The target is a DUF2508 family protein from Eubacteriales, or possibly one domain of it. The site is almost entirely helical and mixes greasy patches with polar and charged side chains.

Target sequence: MKIKDAAPVQDSRKQQLLEDIARTKSALDRAYSNFENVIDPDLIDSSIYELQSIQMRYRFLLRQASLLEESS

The binder is an antibody Fv, starting from: VH: QVQLLESGGKLVKPGGSLRLSCAASGFRFRYNGMIWIRQAPGKGLEWISYINSDGSNTIYADSLMGRFTISRDNAKNSLYLQMNSLRTEDTAVYYCARGQGFDNSLFLSLGGLEHWGQGTLVTVSS VL: DIVMTQSPLSLPVTPGEPASISCRSSQSPSKKDSSLYKEWYLQKPGQSPQLLIYLISLRDSGVPDRFSGSGSGTDFTLKISRVEAEDAGVYYCMQGLEDSATFGGGTKVEIK

Backbone model:
Amino acid sequence: MKIKDAAPVQDSRKQQLLEDIARTKSALDRAYSNFENVIDPDLIDSSIYELQSIQMRYRFLLRQASLLEESS
Amino acid sequence: QVQLLESGGKLVKPGGSLRLSCAASGFRFRYNGMIWIRQAPGKGLEWISYINSDGSNTIYADSLMGRFTISRDNAKNSLYLQMNSLRTEDTAVYYCARGQGFDNSLFLSLGGLEHWGQGTLVTVSS
Amino acid sequence: DIVMTQSPLSLPVTPGEPASISCRSSQSPSKKDSSLYKEWYLQKPGQSPQLLIYLISLRDSGVPDRFSGSGSGTDFTLKISRVEAEDAGVYYCMQGLEDSATFGGGTKVEIK
């Protein structure tokens, strides 16, 4: 039962999802800053993989947020 | 420090052509999608084009009717907008902007447009 | 084509008072994932636009917490809890889609 007066459960999922998105965006910004500063070719490649991984998680979280909006 | 600087805006007659440039510095340009946005005098903002990091994906506003071409030269850290068949309604300040995220094959909006140039004025008048 | 309707067009505000700007899209966002790609920009006089809010309610880095965004479906709102003099300018909403973006017509906020 996901009813509006039981909103604490629905709000908790939405709140957690928004926090995860914000945290992932912060991680993306930090990883991007690292990517801009590395010089060694292996570290550049490593940082590119890291950025790609974080961006995939970010897109996943955005998709989950979109689905939650549709179900409400 | 991210910097974007547009250039090439000038007075052009209707039917003419013009190429705008956007010089990028302070970041590894070749890993970012780029956007052109324009603003007619006294009017609002209009998104007009997007290009992804390697130039393999380009998107245009339908209002351009195929008259503009976005391109980039990653070796020169430069973004371009080729404008053909110019009309008086193309008169605007043209901004370049960097999308958030890296190596974007997706359109803007993933994190908003944090970085804009100062704009270059294109005037189309007889 | 999507049309973004922004209201009010002009908003004179006394310093320290709240302000609210709304934006409505002409089409339902259920067509795509577009329900999330809602942003707010401020263009101060003589300057380029600056990002304030993205993903409906997330503040860009350095944006004061007196700015808040909300909305769902076709409607979204920017609120300023206590307007300050540096908040003057034209505010634009934006709706992003997978392959396009549309700005609202703008709201001019003037400090009285």
């Amino acid at each position: 039962m996901k009813i509006k007066d039981a909103a604490p459960v629905q709000d908790s999922r939405k709140q957690q999802l928004l926090e995860d998105i914000a945290r992932t965006k912060s991680a993306l910004d930090r990883a991007y800053s690292n990517f801009e500063n590395v010089i060694d070719p292996d570290l550049i490649d490593s940082s590119i993989y890291e950025l790609q991984s974080i961006q995939m998680r970010y897109r996943f979280l955005l998709r989950q947020a979109s689905l939650l909006e549709e179900s409400s | 420090q991210v910097q974007l600087l547009e250039s090439g805006g000038k007075l052009v007659k209707p039917g003419g052509s013009l190429r705008l440039s956007c010089a990028a510095s302070g970041f590894r340009f070749r890993y970012n999608g780029m956007i052109w946005i324009r603003q007619a005098p006294g009017k609002g903002l209009e998104w007009i084009s997007y290009i992804n990091s390697d130039g393999s994906n380009t998107i245009y506003a339908d209002s351009l009717m195929g008259r503009f071409t976005i391109s980039r030269d990653n070796a020169k850290n430069s973004l371009y907008l080729q404008m053909n068949s110019l009309r008086t309604e193309d008169t605007a300040v043209y901004y370049c902007a960097r999308g958030q995220g890296f190596d974007n094959s997706l359109f803007l909006s993933l994190g908003g447009l944090e970085h804009w140039g100062q704009g270059t004025l294109v005037t189309v008048s007889s | 084509d999507i049309v973004m309707t922004q209201s009010p067009l002009s908003l004179p505000v006394t310093p320290g008072e709240p302000a609210s700007i709304s934006c409505r899209s002409s089409q339902s966002p259920s067509k795509k994932d577009s329900s999330l790609y809602k942003e707010w920009y401020l263009q101060k006089p003589g300057q380029s636009p600056q990002l304030l809010i993205y993903l409906i309610s997330l503040r860009d880095s350095g944006v004061p917490d007196r700015f808040s965004g909300s909305g769902s479906g076709t409607d979204f709102t920017l609120k300023i809890s206590r307007v300050e003099a540096e908040d003057a300018g034209v505010y634009y909403c934006m709706q992003g889609l997978e392959d396009s973006a549309t700005f609202g017509g703008g709201t001019k906020v003037e400090i009285k």

Numbering runs sequentially along each chain. H: and L: mark the antibody's heavy and light chains, and unprefixed residues belong to the target. Every structure and binding outcome here is predicted, not measured.

At the start, CDR-H1 lies against Tyr32, Phe35 and Ile48, and CDR-H3 reaches Lys25, Leu51 and Gln55. The light chain covers Leu62, Ala65 and Ser66. Each variant is built on, and compared with, the best design so far, which we call the working design.

The first variant, H:R28S + H:N32G + H:L110A, is predicted to be very harmful. H:Arg28 had hydrogen-bonded to the backbone of Phe35 and Val38, and H:Asn32 to Tyr32, while H:Leu110 had no stable contact. The smaller replacements probably cannot make those bonds, though the model finds no reliable placement to inspect.

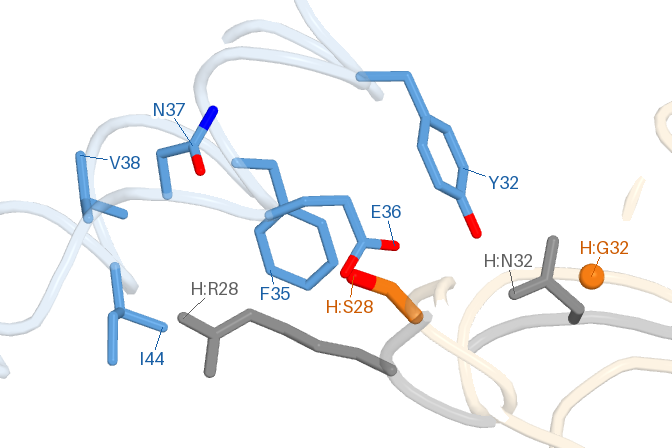
H:R28S and H:N32G overlaid on the earlier pose near Tyr32, Phe35 and Val38, with old side chains gray, new ones orange and target residues blue. In every panel, a dashed line is a polar contact in that particular model; only those that persist from model to model count as bonds in the text.

H:Y31T + H:S105G is also predicted to do great harm, leaving the binding mode uncertain. H:Tyr31 rested against Phe35 and Ile48, whereas H:Ser105 only grazed Arg59. Threonine is likely too short to replace an aromatic ring on that hydrophobic patch.

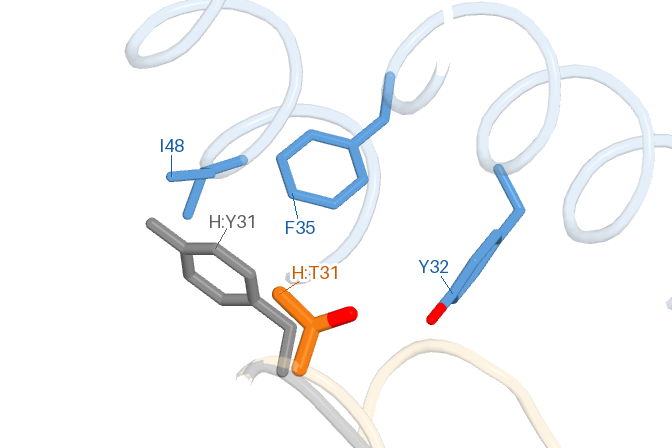
H:Y31T overlaid on the earlier pose, with Tyr32, Phe35 and Ile48.

L:D33E + L:L55P is predicted to be helpful and becomes the working design. Proline keeps leucine's contact with Leu62 and adds Tyr58, while L:33 trades a faint touch on Ser66 for one on Arg63. The antibody shifts, forming salt bridges from H:Arg28 to Glu36 and from L:Lys38 to Glu69, so the benefit may be spread across the interface.

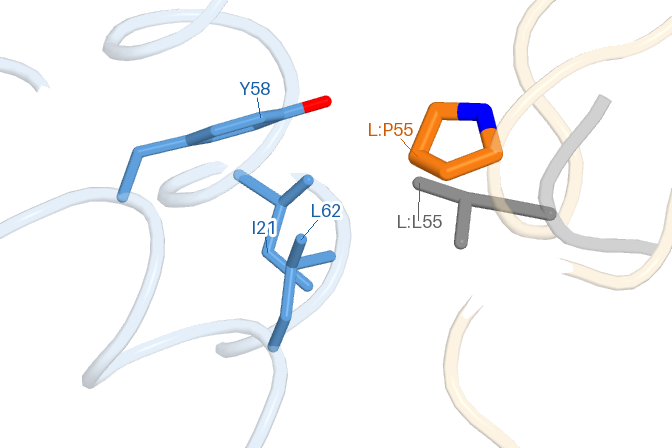
L:L55P with Ile21, Tyr58 and Leu62.

With H:Q100R + L:P55L, the prediction is strongly harmful. Where glutamine brushed Lys25, arginine pairs with Asp29 but also presses its positive charge against that lysine. The restored leucine keeps Leu62 and loses Tyr58, and a shift in pose breaks the bridge from L:Lys38 to Glu69. These mixed changes do not point to a single cause.

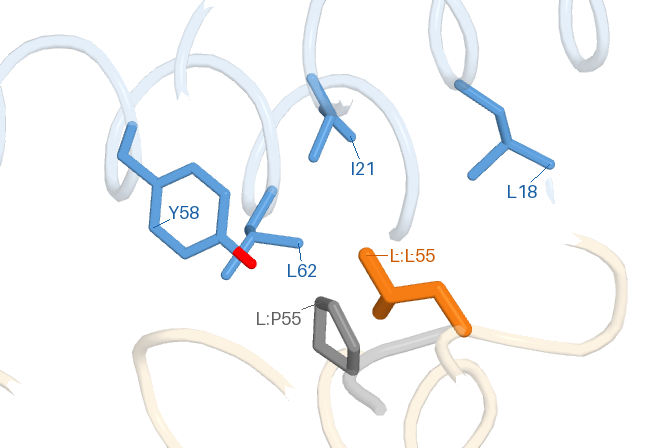
L:P55L with Leu18, Ile21, Tyr58 and Leu62.

H:Q100K + H:F102L is predicted to be harmless, about level with the working design, and is not kept. Lysine also sits near Lys25, so a like charge there need not be ruinous. Leucine at H:102 gives up phenylalanine's packing against Gln52 and Gln55 but gains Phe35, and it retains Tyr32, Ile48, Leu51 and the backbone hydrogen bond to Gln55.

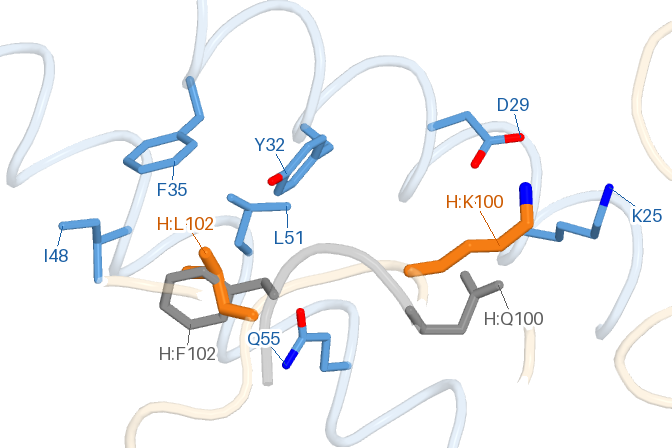
H:F102L and H:Q100K with Lys25, Asp29, Phe35, Ile48, Leu51 and Gln55.

H:R28Q + H:Y31L + L:L36F comes out as very harmful in the prediction. The antibody adopts a different pose altogether. H:28 leaves Phe35, Glu36 and Val38 to bond with Glu69, H:31 leaves Phe35 and Ile48 to skim the area around Leu18, and L:36 moves from Leu62 and Ser66 to Ile48 and Gln52. Altering anchors on both chains at once plausibly removes what set the orientation.

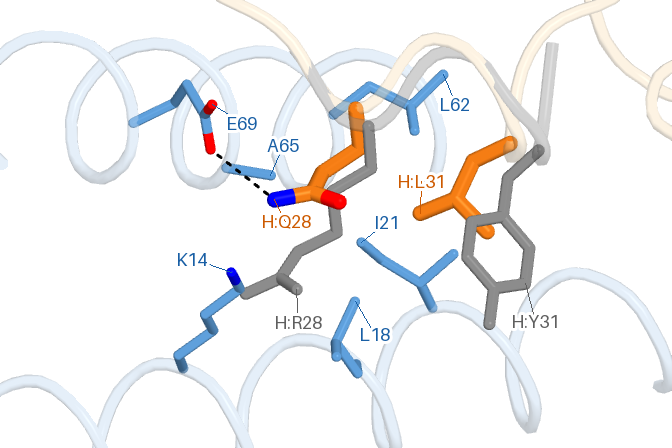
H:R28Q and H:Y31L near Leu18, Ile21, Leu62 and Glu69, with the old binder overlaid on the new pose.

H:F102L + H:N104S + L:P55L is predicted to be helpful, and all three substitutions enter the working design. H:Leu102 settles among Phe35, Ile48 and Leu51, keeping its backbone bond to Gln55. Serine drops the hydrogen bond that H:Asn104 made to Gln55, and L:55 again loses Tyr58, but in the shifted pose H:Leu110 lies against both. That repacking may outweigh the lost salt bridges to Glu36 and Glu69. Both leucine substitutions appeared earlier without a gain, so context evidently matters.

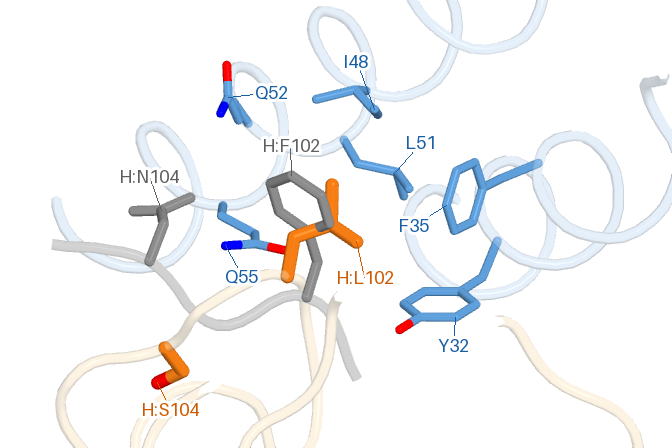
H:F102L and H:N104S with Phe35, Ile48, Leu51 and Gln55.

For H:R28P + L:D60F, the predicted effect is severely harmful, and no dependable pose emerges. Proline has neither a backbone NH nor a polar side chain, so it probably cannot reproduce the bonds H:Arg28 made to Phe35, Glu36 and Val38. L:Asp60 was only in slight contact with Lys25, though its replacement may contribute.

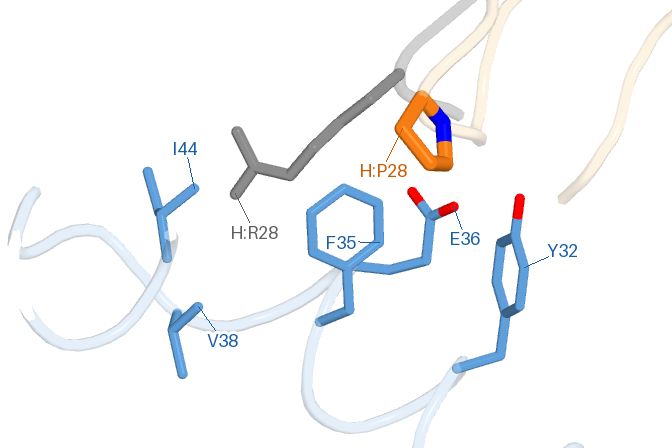
H:R28P overlaid on the earlier pose, with Phe35, Glu36, Val38 and Ile44.

H:R98I + H:L110Y + H:G111W is predicted to be very harmful. H:98 loses its marginal contacts with Tyr32 and Glu36, and H:110 moves from Gln55 and Tyr58 to Leu62. Tryptophan meets Lys25, Leu28 and Tyr58, but glycine's backbone bond to Tyr58 is gone. The added bulk seems to displace CDR-H3, since H:Leu102 lets go of Ile48, Leu51 and Gln55.

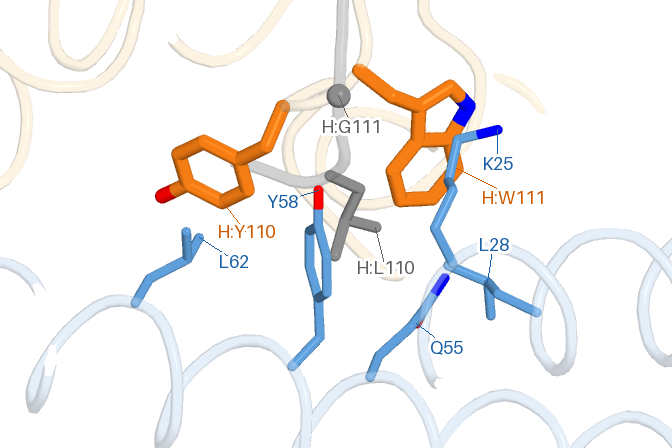
H:L110Y and H:G111W with Lys25, Leu28, Gln55, Tyr58 and Leu62.

H:E114N + L:K32M is predicted to be harmful, though less drastically. Each substitution removes a salt bridge, from H:Glu114 to Lys25 and from L:Lys32 to Glu70. Asparagine finds no lasting partner, while methionine lies against Leu67 and Glu70 and bonds to Ser66 through its backbone. Neither that nor relieving the repulsion between H:Glu114 and Asp29 appears to compensate.

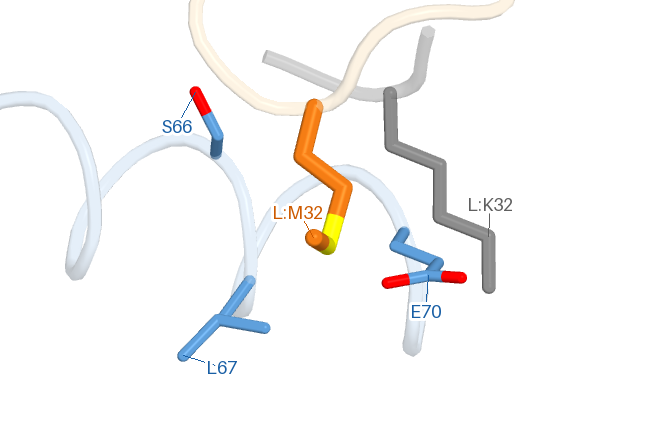
L:K32M with Ser66, Leu67 and Glu70.

The prediction for H:G26Y + L:L55D is strongly harmful. Tyrosine makes no stable contact where glycine grazed Glu36. Aspartate hydrogen-bonds to Tyr58 but gives up Leu62, and the antibody slides, losing the Lys25 salt bridge and its packing against Glu70. A charged group is probably a poor match for a spot that nonpolar leucine and proline could both occupy.

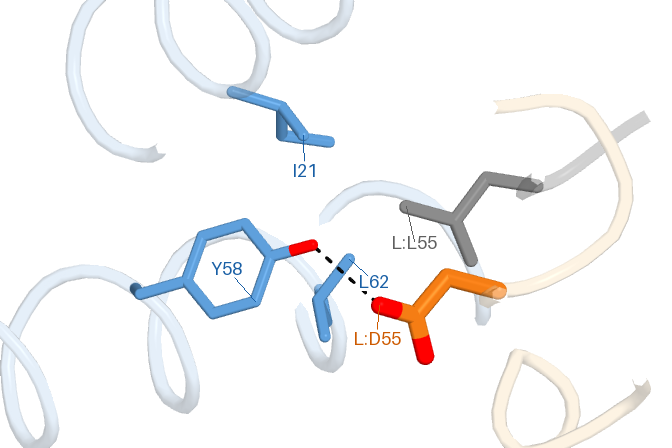
L:L55D with Ile21, Tyr58 and Leu62.

H:N32T + L:Y54E + L:L58V is predicted to be very harmful. Threonine loses asparagine's hydrogen bond to Tyr32, and valine no longer reaches Leu18, Ile21 and Ala22 as leucine did. Glutamate at framework position L:54 keeps only the faint Lys25 contact of the tyrosine it replaces. The pose shifts and H:Leu110 leaves Gln55 and Tyr58, suggesting that even small trims can loosen the wider interface.

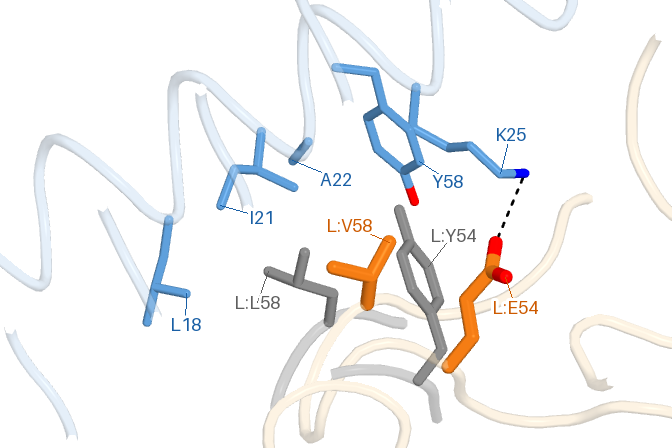
L:L58V and L:Y54E with Leu18, Ile21, Ala22, Lys25 and Tyr58.

H:R98V + H:G111L is predicted to do serious harm, with no convincing placement of the antibody. H:Arg98 only skimmed Tyr32 and Glu36, while H:Gly111 bonded to Tyr58 through its backbone. The loop may need glycine's small size or the arginine's support, but these positions only ever change together, so their effects cannot be separated.

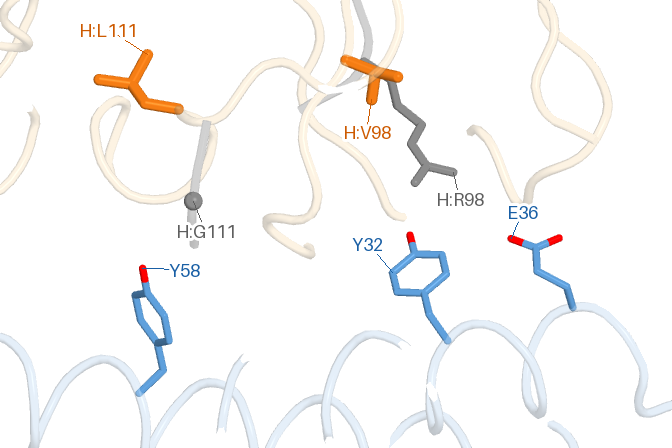
H:G111L and H:R98V overlaid on the earlier pose, with Tyr32, Glu36 and Tyr58.

With H:L102D + L:L36E, the predicted result is again very harmful, and the pose is unresolved. H:Leu102 had filled the Phe35, Ile48 and Leu51 patch, and L:Leu36 had covered Leu62, Ala65, Ser66 and Glu69. Burying carboxylates on these surfaces would cost them their water, and the one at L:36 might also repel Glu69.

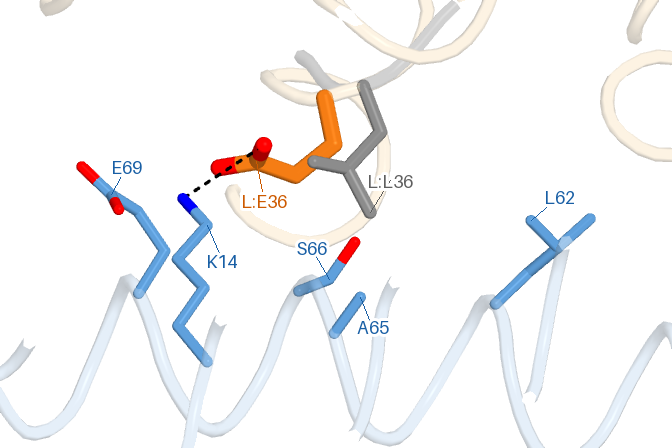
L:L36E with Leu62, Ala65, Ser66 and Glu69.

H:E114D + L:E33W + L:L36V is predicted to be highly harmful and likewise yields no trustworthy pose. Aspartate may be too short to reach Lys25 as glutamate did, and valine too short to span Leu62 to Glu69. Tryptophan also adds considerable bulk where L:Glu33 lay against Ser66. Any of these could be responsible.

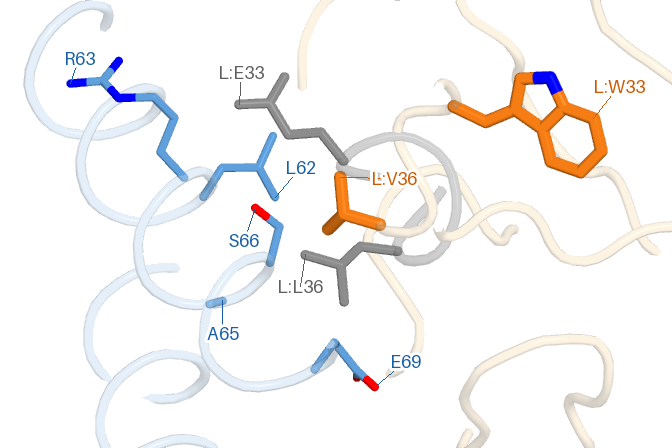
L:L36V and L:E33W overlaid on the earlier pose, with Leu62, Ala65, Ser66 and Glu69.

H:F27K + H:L102N is predicted to be very harmful. Phenylalanine only brushed Glu36, but in a shifted pose the new lysine takes over the bonds to the Phe35 and Val38 backbone from H:Arg28. Asparagine holds none of leucine's contacts with Phe35, Ile48, Leu51 or Gln55. It is close to leucine in size, so its polarity is a likely problem.

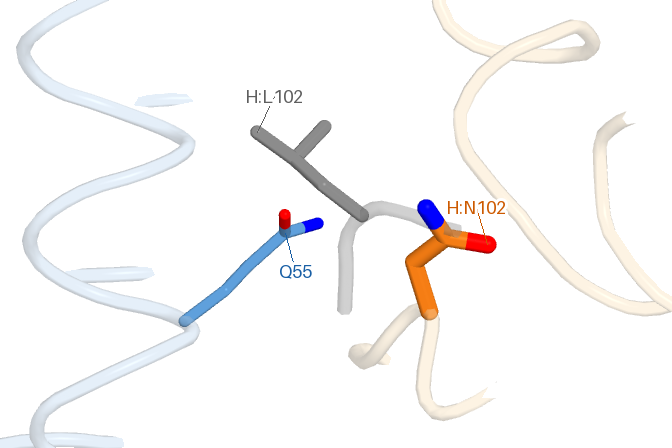
H:L102N near Gln55, with the old binder overlaid on the new pose.

L:S35K + L:L55I is predicted to be helpful and is carried forward. Isoleucine sits against Leu62 just as leucine did, and lysine grazes Glu70 where serine grazed Glu69. A positive charge may suit this acidic stretch, but the contacts change too little to explain the gain.

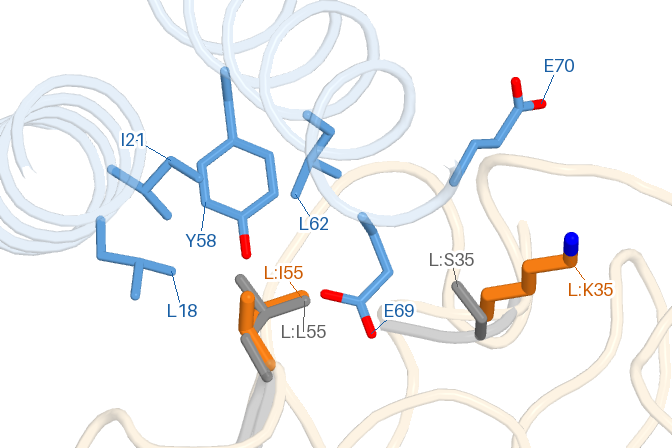
L:L55I and L:S35K with Tyr58, Leu62, Glu69 and Glu70.

That variant is the best overall. It differs from the start by H:F102L + H:N104S + L:D33E + L:S35K + L:L55I, is predicted to bind far better, and has a confidently modelled interface.

Final sequences: VH: QVQLLESGGKLVKPGGSLRLSCAASGFRFRYNGMIWIRQAPGKGLEWISYINSDGSNTIYADSLMGRFTISRDNAKNSLYLQMNSLRTEDTAVYYCARGQGLDSSLFLSLGGLEHWGQGTLVTVSS VL: DIVMTQSPLSLPVTPGEPASISCRSSQSPSKKESKLYKEWYLQKPGQSPQLLIYIISLRDSGVPDRFSGSGSGTDFTLKISRVEAEDAGVYYCMQGLEDSATFGGGTKVEIK

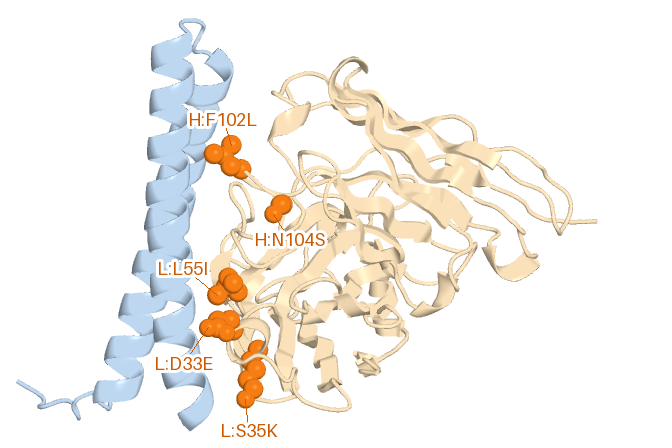
The whole final complex, with the target pale blue, the binder pale orange and side chains that differ from the start as orange spheres.

Because substitutions came in groups, the lessons for single positions are inferences. The predictions favor nonpolar cover for the target's hydrophobic patches. Phe35, Ile48 and Leu51 take an aromatic ring at H:31 and leucine at H:102, where phenylalanine also fits. Leu62 takes leucine at L:36 and a nonpolar residue at L:55, isoleucine in the best design. Leucine at L:58 reaches Leu18, Ile21 and Ala22, and leucine at H:110 covers Leu28, Gln55 and Tyr58.

Around those patches, the predictions favor well-placed polar partners: H:Arg28 for the backbone of Phe35 and Val38, H:Asn32 for Tyr32, H:Glu114 for Lys25 and L:Lys32 for Glu70. They disfavor variants that shorten these anchors, add bulk at H:110 and H:111, or put acidic or polar side chains at H:102, L:36 or L:55.